Interviewer: The target is a PadR N-terminal domain-containing transcription regulator from Paenibacillaceae, possibly just one domain of it, and the binder is a 63-residue minibinder.

Target sequence: MIPLLILGLLKDCGQSSAYELLNVFKERDYRYLVHMTKGSLYYNLQKLAGEGLVQLVEVVSVNNYPEQYIYEITPQGNEHFTSLMAKYSLQTDDITLAFYMTTLFAHQYDPGQFKSAVAVQMEQTRRKIAEIDHVLDAKQDRIYDTAKSMMNNVRAHHELNLKWFQVLLEQ

Starting design: MSLLDIDYETIAEMGEAGRALNYALHHARAALKDPAKGEALRALLREYFTDEQVEEFFRNFGQ

Co-folded model of the target and the binder:
């Protein structure tokens, strides 16, 4: 997933450093859609470079800032992007939650502790919905329609989980 | 805090230690593949960071 994201961002933004890619990821709120650590971005960027799918075009320094390594996508990288797009277009993900296991074995757990855990899940889930709502309200005209559609889908999954947690709490 | 969690702006303020960390971020994959490069990069980072910080950096890189 991260290689496709890097290749897609380089096609979109042109020549970019890892720092610039991290800023784009933050500014576009992709943290609500994709889990990516800084270390995994740097690792995969170097891996793609070693595979000839991106290339280092320049190393620059500005006013005592650390050197930025500037990358661009290669023709082979464009072909790999298309291949990964086709691969993920044929993939249908399961919907799984760690809390499914907690619920599955709840009868082997202290009932008071389980209900407290459900209440915590509901509070945390409401916080995630509020964060998404804040972004959508503050940035709605600066978010691509497809990204907004994906964020609304993520929000809807959280809303569905709240309904499920409420049922668990009332039992 | 992990060395991998330090942002670019903070790295820029760290002087020589920041330059060493920035170099490591851009060469860590090669260092993972080549023991000689791995030893050299660890030695560079240990000039500025604890052994524990350096090993955590390599353990978590690419994760």
């Amino acid at each position: 997933m991260i290689p496709l994201l890097i290749l897609g961002l380089l096609k979109d933004c042109g020549q970019s450093s890892a720092y610039e890619l991290l800023n784009v990821f933050k500014e576009r709120d992709y943290r609500y859609l994709v889990h990516m650590t800084k270390g995994s971005l740097y690792y995969n960027l170097q891996k793609l470079a070693g595979e000839g799918l991106v290339q280092l075009v320049e190393v620059v320094s500005v006013n005592n800032y650390p050197e930025q390594y500037i990358y661009e996508i290669t023709p082979q990288g464009n072909e790999h992007f298309t291949s990964l797009m086709a691969k993920y277009s044929l993939q249908t993900d399961d919907i799984t939650l760690a809390f499914y296991m907690t619920t599955l074995f709840a009868h082997q757990y202290d009932p008071g502790q389980f209900k407290s855990a459900v209440a915590v899940q509901m509070e945390q889930t409401r916080r995630k919905i509020a964060e998404i709502d804040h972004v959508l309200d503050a940035k709605q005209d600066r978010i691509y329609d497809t990204a907004k559609s994906m964020m609304n889908n993520v929000r809807a999954h959280h809303e569905l989980n709240l309904k499920w947690f409420q049922v668990l709490l009332e039992q | 805090m992990s060395l991998l969690d330090i942002d670019y702006e903070t790295i820029a303020e760290m002087g020589e230690a920041g330059r060493a960390l920035n170099y490591a971020l851009h060469h860590a994959r090669a260092a993972l593949k080549d023991p000689a490069k791995g030893e050299a990069l660890r030695a560079l980072l240990r000039e500025y960071f604890t052994d524990e910080q350096v090993e955590e950096f390599f353990r978590n890189f690419g994760q």

How does this design sit?

Designer: All structures and binding effects here are computed predictions, not laboratory measurements. The binder's first helix sets Y8, E9, I11 and A12 against target Y19 and the region from Y65 to Q68. Its second helix runs from target P66 and Y69 across to Y42, Y43, Q46 and K47. Loops near both binder ends meet target T37 to G39, with binder F61 also reaching Y42 and Y43. Each trial mutates the baseline, the best design so far.

Interviewer: What does G62P do in the binder's C-terminal loop?

Designer: The predicted effect is strongly negative. G62 forms a backbone-to-backbone hydrogen bond with target G39, whereas the variant has no reliable placement. Proline lacks an amide hydrogen and restricts the backbone, and either could disrupt that close approach.

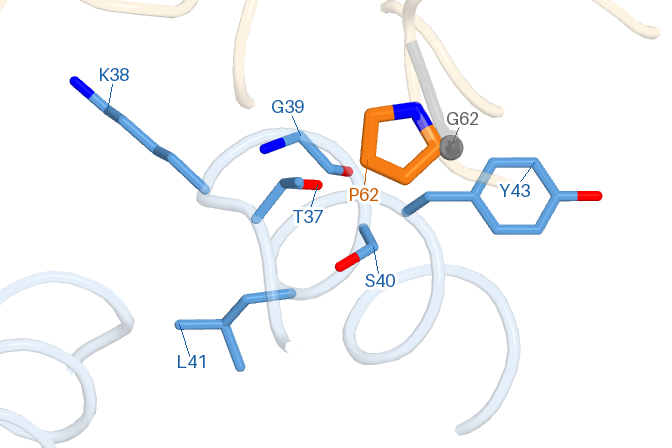
G62P laid onto the earlier pose near target T37 to Y43, with the old side chain gray, the new one orange and target residues blue. Throughout, dashed lines are the polar contacts of just the one model drawn; the text counts only contacts that most of the models share.

Interviewer: And L25V, in the second helix?

Designer: It is far inferior by the score. L25 rests against target K38 and Y42, and its backbone hydrogen bonds to Q46. With valine, the pose becomes uncertain. Its shorter side chain, branched next to the backbone, may reach poorly and suit the helix less.

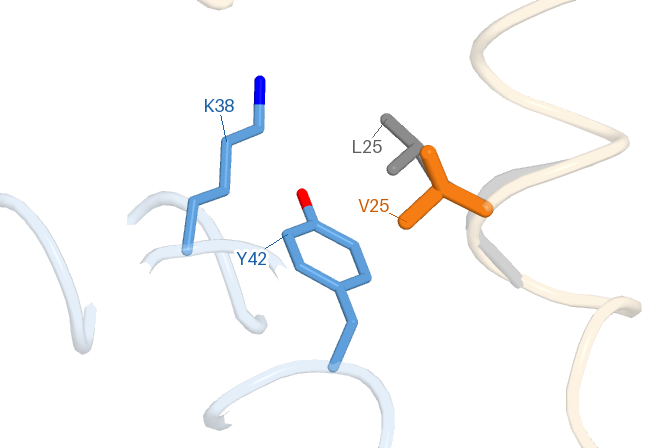
L25V laid onto the earlier pose beside target K38 and Y42.

Interviewer: What about Y23A, in the same helix?

Designer: The predicted effect is large and negative, with no dependable pose. Y23 only grazes target Y69, so that contact hardly explains it. The ring may support the binder's own fold.

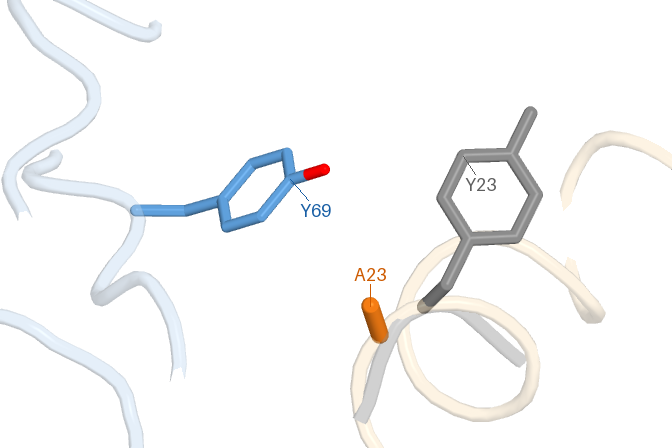
Y23A laid onto the earlier pose near target Y69.

Interviewer: How does H26N fare?

Designer: It is superior by the score and becomes the baseline. Asparagine lies against target Y42 and Y69, just as histidine does. Since the partners are unchanged, I can only infer that a smaller polar group fits better between them.

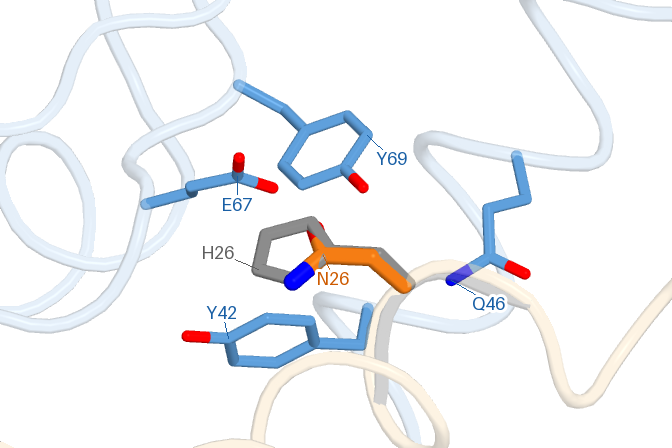
H26N with target Y42, Q46, E67 and Y69.

Interviewer: What happens with E47K, in the binder's third helix?

Designer: The predicted effect is positive, so it is carried forward too. Neither residue makes steady contact with the target, leaving the gain unexplained by the interface. Reversing the charge might help the acidic binder's overall electrostatics.

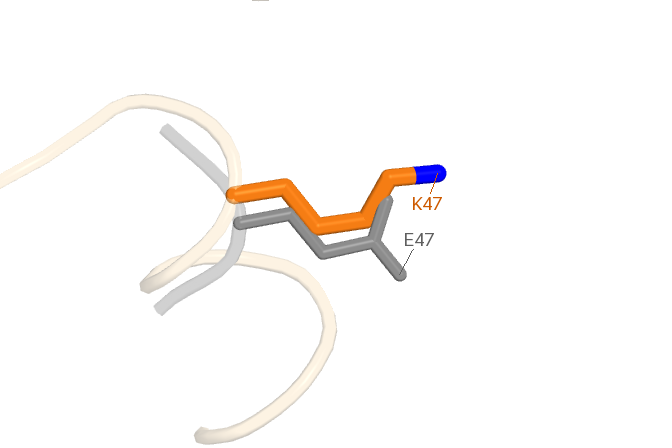
E47K, with no target residue close enough to draw.

Interviewer: And L4A, in the N-terminal loop?

Designer: By the score it is far inferior. L4 only brushes target K38 and G39, yet with alanine the binder cannot be placed with confidence. Leucine's nonpolar bulk may help organize this loop.

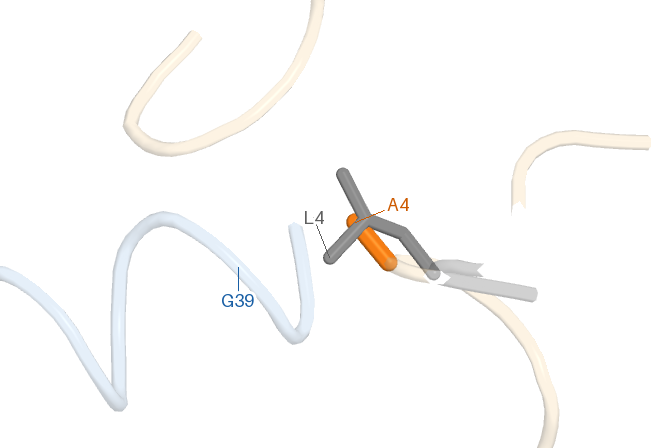
L4A near target G39.

Interviewer: What comes of F61Y, at the other end?

Designer: Its predicted effect is negative. Tyrosine keeps phenylalanine's contacts with target G39, Y42 and Y43 and adds a hydrogen bond to Q46, while the backbone of binder N26 gains one to Q46 as well. Those additions don't explain a decline, though partly burying a hydroxyl may cost more than they return.

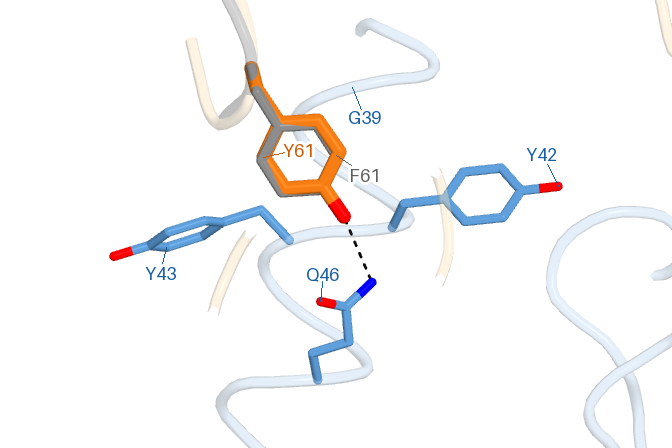
F61Y with target G39, Y42, Y43 and Q46.

Interviewer: Back in the second helix, what does N26M do?

Designer: It is far inferior to the baseline by the score. Asparagine sits against target Y42 and Y69, but methionine yields no trustworthy pose. A long nonpolar chain may be ill suited to that space.

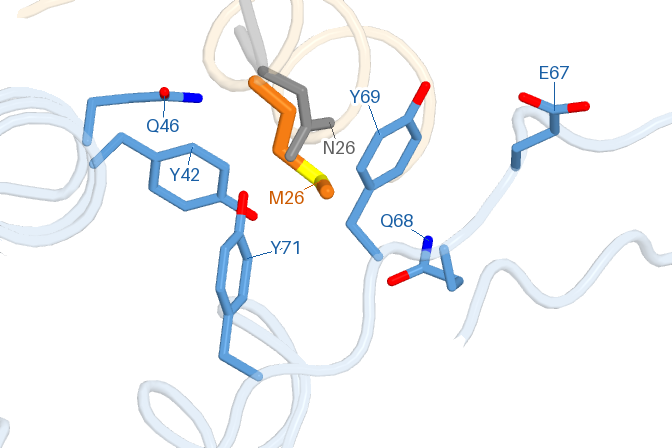
N26M near target Y42, Q46, Y69 and Y71.

Interviewer: And N26L?

Designer: The predicted effect is again strongly negative, and the pose is uncertain. Leucine resembles asparagine in shape, so size alone is an unlikely cause. Histidine and asparagine both hold their place by target Y42 and Y69, suggesting that polarity matters here.

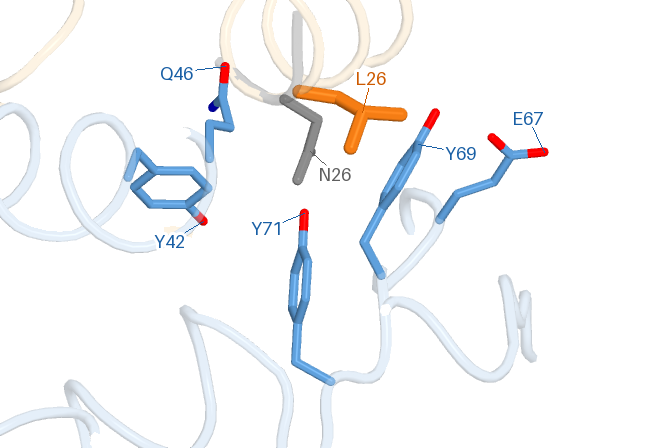
N26L laid onto the earlier pose near target Y42, Q46 and Y69.

Interviewer: What about R29Y, farther along that helix?

Designer: This mutation is superior by the score and joins the baseline. Tyrosine retains arginine's contacts with target Y43, Q46 and K47, including the backbone hydrogen bond to Q46, although binder F61 loses touch with target G39. A ring may cover this patch better, and it removes a positive charge beside the target's K47.

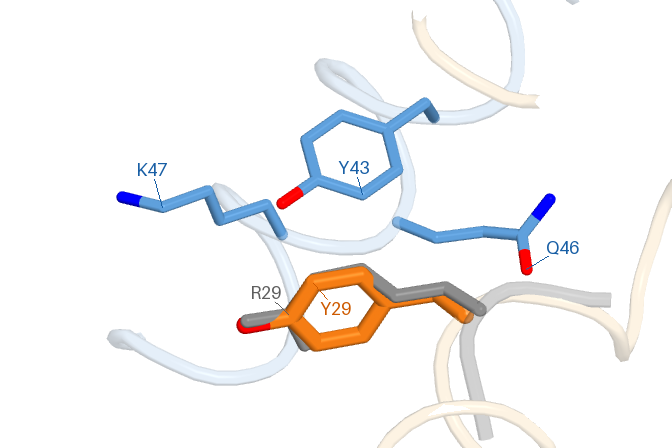
R29Y with target Y43, Q46 and K47.

Interviewer: How does Y8F do in the first helix?

Designer: The predicted effect is neutral, so the baseline stays. The ring still nestles among target Y19, Y65, P66 and Q68, but the hydrogen bonds to Q68 and the P66 backbone disappear. So does a bond the baseline makes from the backbone of binder A28 to target Q46. The ring seems to matter more than its hydroxyl.

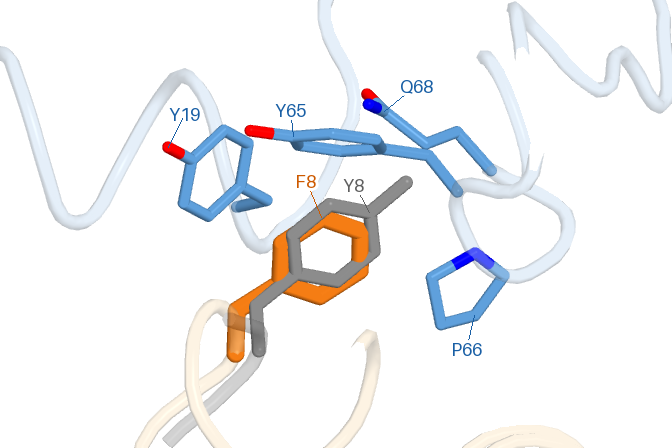
Y8F with target Y19, Y65, P66 and Q68.

Interviewer: What does L4D bring?

Designer: A large negative predicted effect. Where leucine makes only glancing contact, aspartate leans on target K38 and hydrogen bonds to the backbones of K38 and G39. Binder F61 regains target G39, while binder Q63 loses its backbone bond to T37. Taken with alanine, this suggests that position 4 needs nonpolar bulk that new hydrogen bonds cannot replace.

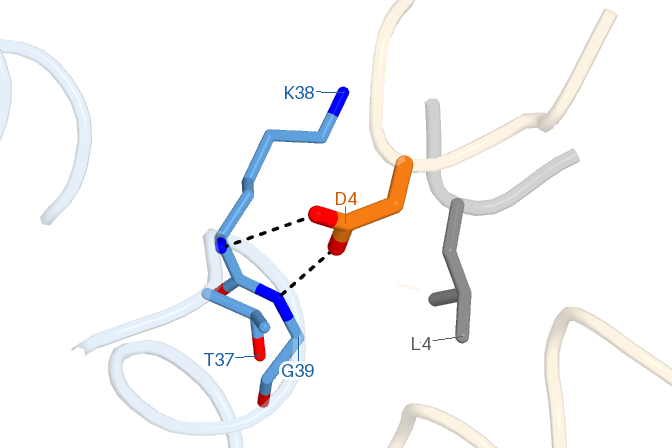
L4D with target T37, K38 and G39.

Interviewer: And I6T, in the same loop?

Designer: It is about level by the score and isn't kept. Both residues hydrogen bond to target K38 through their backbone, which may be why the side chain matters little. Binder A28's bond to target Q46 drops out.

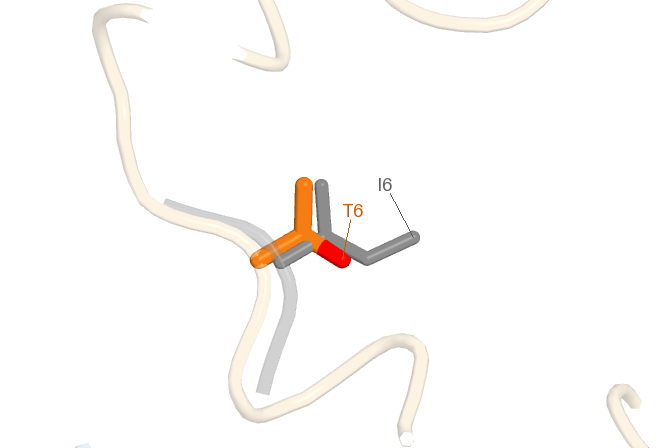
I6T, with no target residue close enough to draw.

Interviewer: What happens with I11P, in the first helix?

Designer: By the score it is inferior. Isoleucine touches target P66, while proline meets E67 instead. Binder R19 gains contact with target Y65, and binder N22 bonds to the P66 backbone. However, binder Y8 loses target Y19, Y65 and its own bond to P66. Proline probably distorts the helix and unseats that ring.

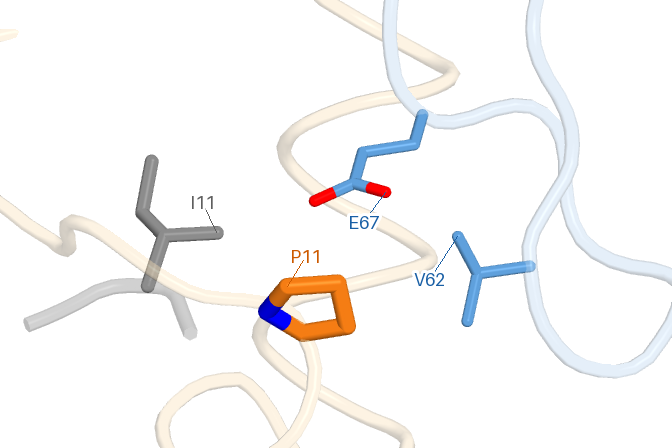
I11P, with the old binder laid onto the new pose, near target V62 and E67.

Interviewer: How about Y29H?

Designer: The predicted effect is neutral, and tyrosine stays. Histidine keeps the same contacts with target Y43, Q46 and K47 and the backbone bond to Q46. A smaller ring apparently suffices.

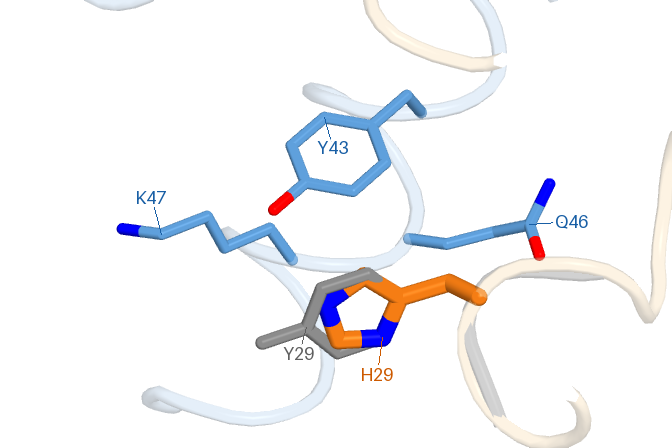
Y29H with target Y43, Q46 and K47.

Interviewer: And I11M?

Designer: It roughly ties by the score, leaving the baseline in place. Isoleucine's contact with target P66 gives way to faint ones with K38 and P66, and binder A28 loses its bond to target Q46. Compared with proline, this suggests that an intact helix matters more here than snug packing.

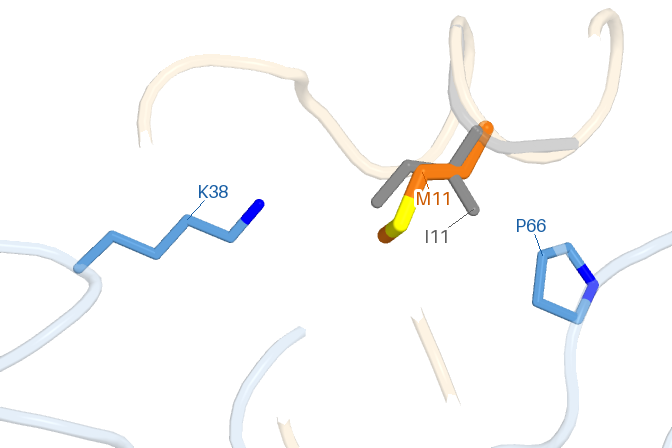
I11M with target K38 and P66.

Interviewer: What does Y29W do?

Designer: The score is essentially unchanged, so it isn't adopted. Tryptophan preserves tyrosine's contacts and backbone bond and also reaches target G50. All the rings tried here fare similarly, so the extra area seems to add little.

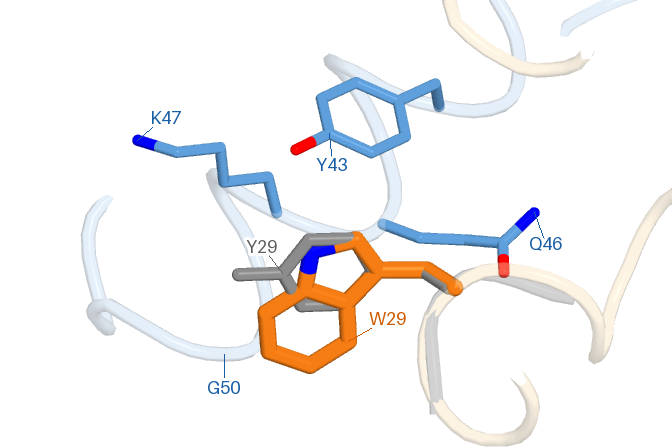
Y29W with target Y43, Q46, K47 and G50.

Interviewer: And L25F?

Designer: Its predicted effect is neutral, and leucine remains. Phenylalanine keeps the contacts with target K38 and Y42 and the backbone bond to Q46. Binder F61 regains target G39, while binder A28 loses its bond to Q46. Given the valine result, this position appears to tolerate added bulk better than a short, branched side chain.

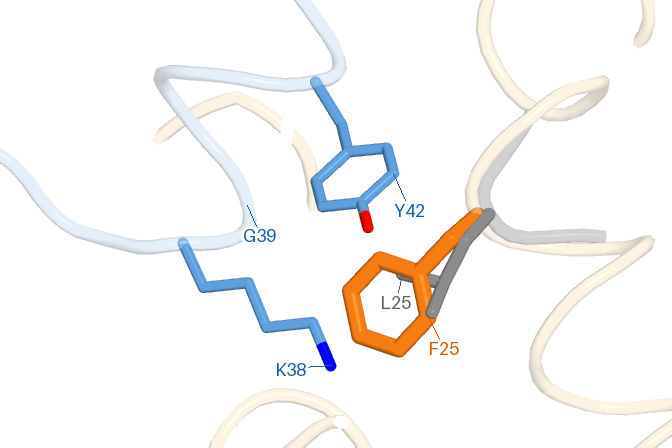
L25F with target K38, G39 and Y42.

Interviewer: Which design is best overall?

Designer: H26N+E47K+R29Y, which is far superior to the start by the score and has a confidently predicted interface.

Final design: MSLLDIDYETIAEMGEAGRALNYALNHAYAALKDPAKGEALRALLRKYFTDEQVEEFFRNFGQ

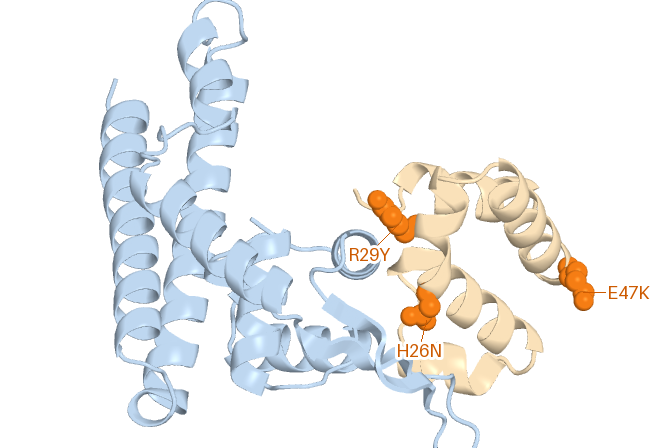
The final complex, with the target pale blue, the binder pale orange and the side chains that differ from the start as orange spheres.

Interviewer: So what does this target want from a binder?

Designer: The predictions favor nonpolar and aromatic side chains against its tyrosine-rich surface, with a polar exception. They favor a ring at binder position 8 for target Y19, Y65 and P66, leucine or phenylalanine at 25 for K38 and Y42, and a ring at 29 for Y43, Q46 and K47. The exception is binder position 26, where small, polar asparagine does best against target Y42 and Y69. Elsewhere in the binder, they favor keeping L4, Y23, F61 and G62, and lysine at 47.

They disfavor proline at binder positions 11 and 62, methionine or leucine at 26, valine at 25, and trimming L4 or Y23 just because their target contacts look minor. Extra hydrogen bonds are no guarantee either, since L4D and F61Y both add them and both have negative predicted effects.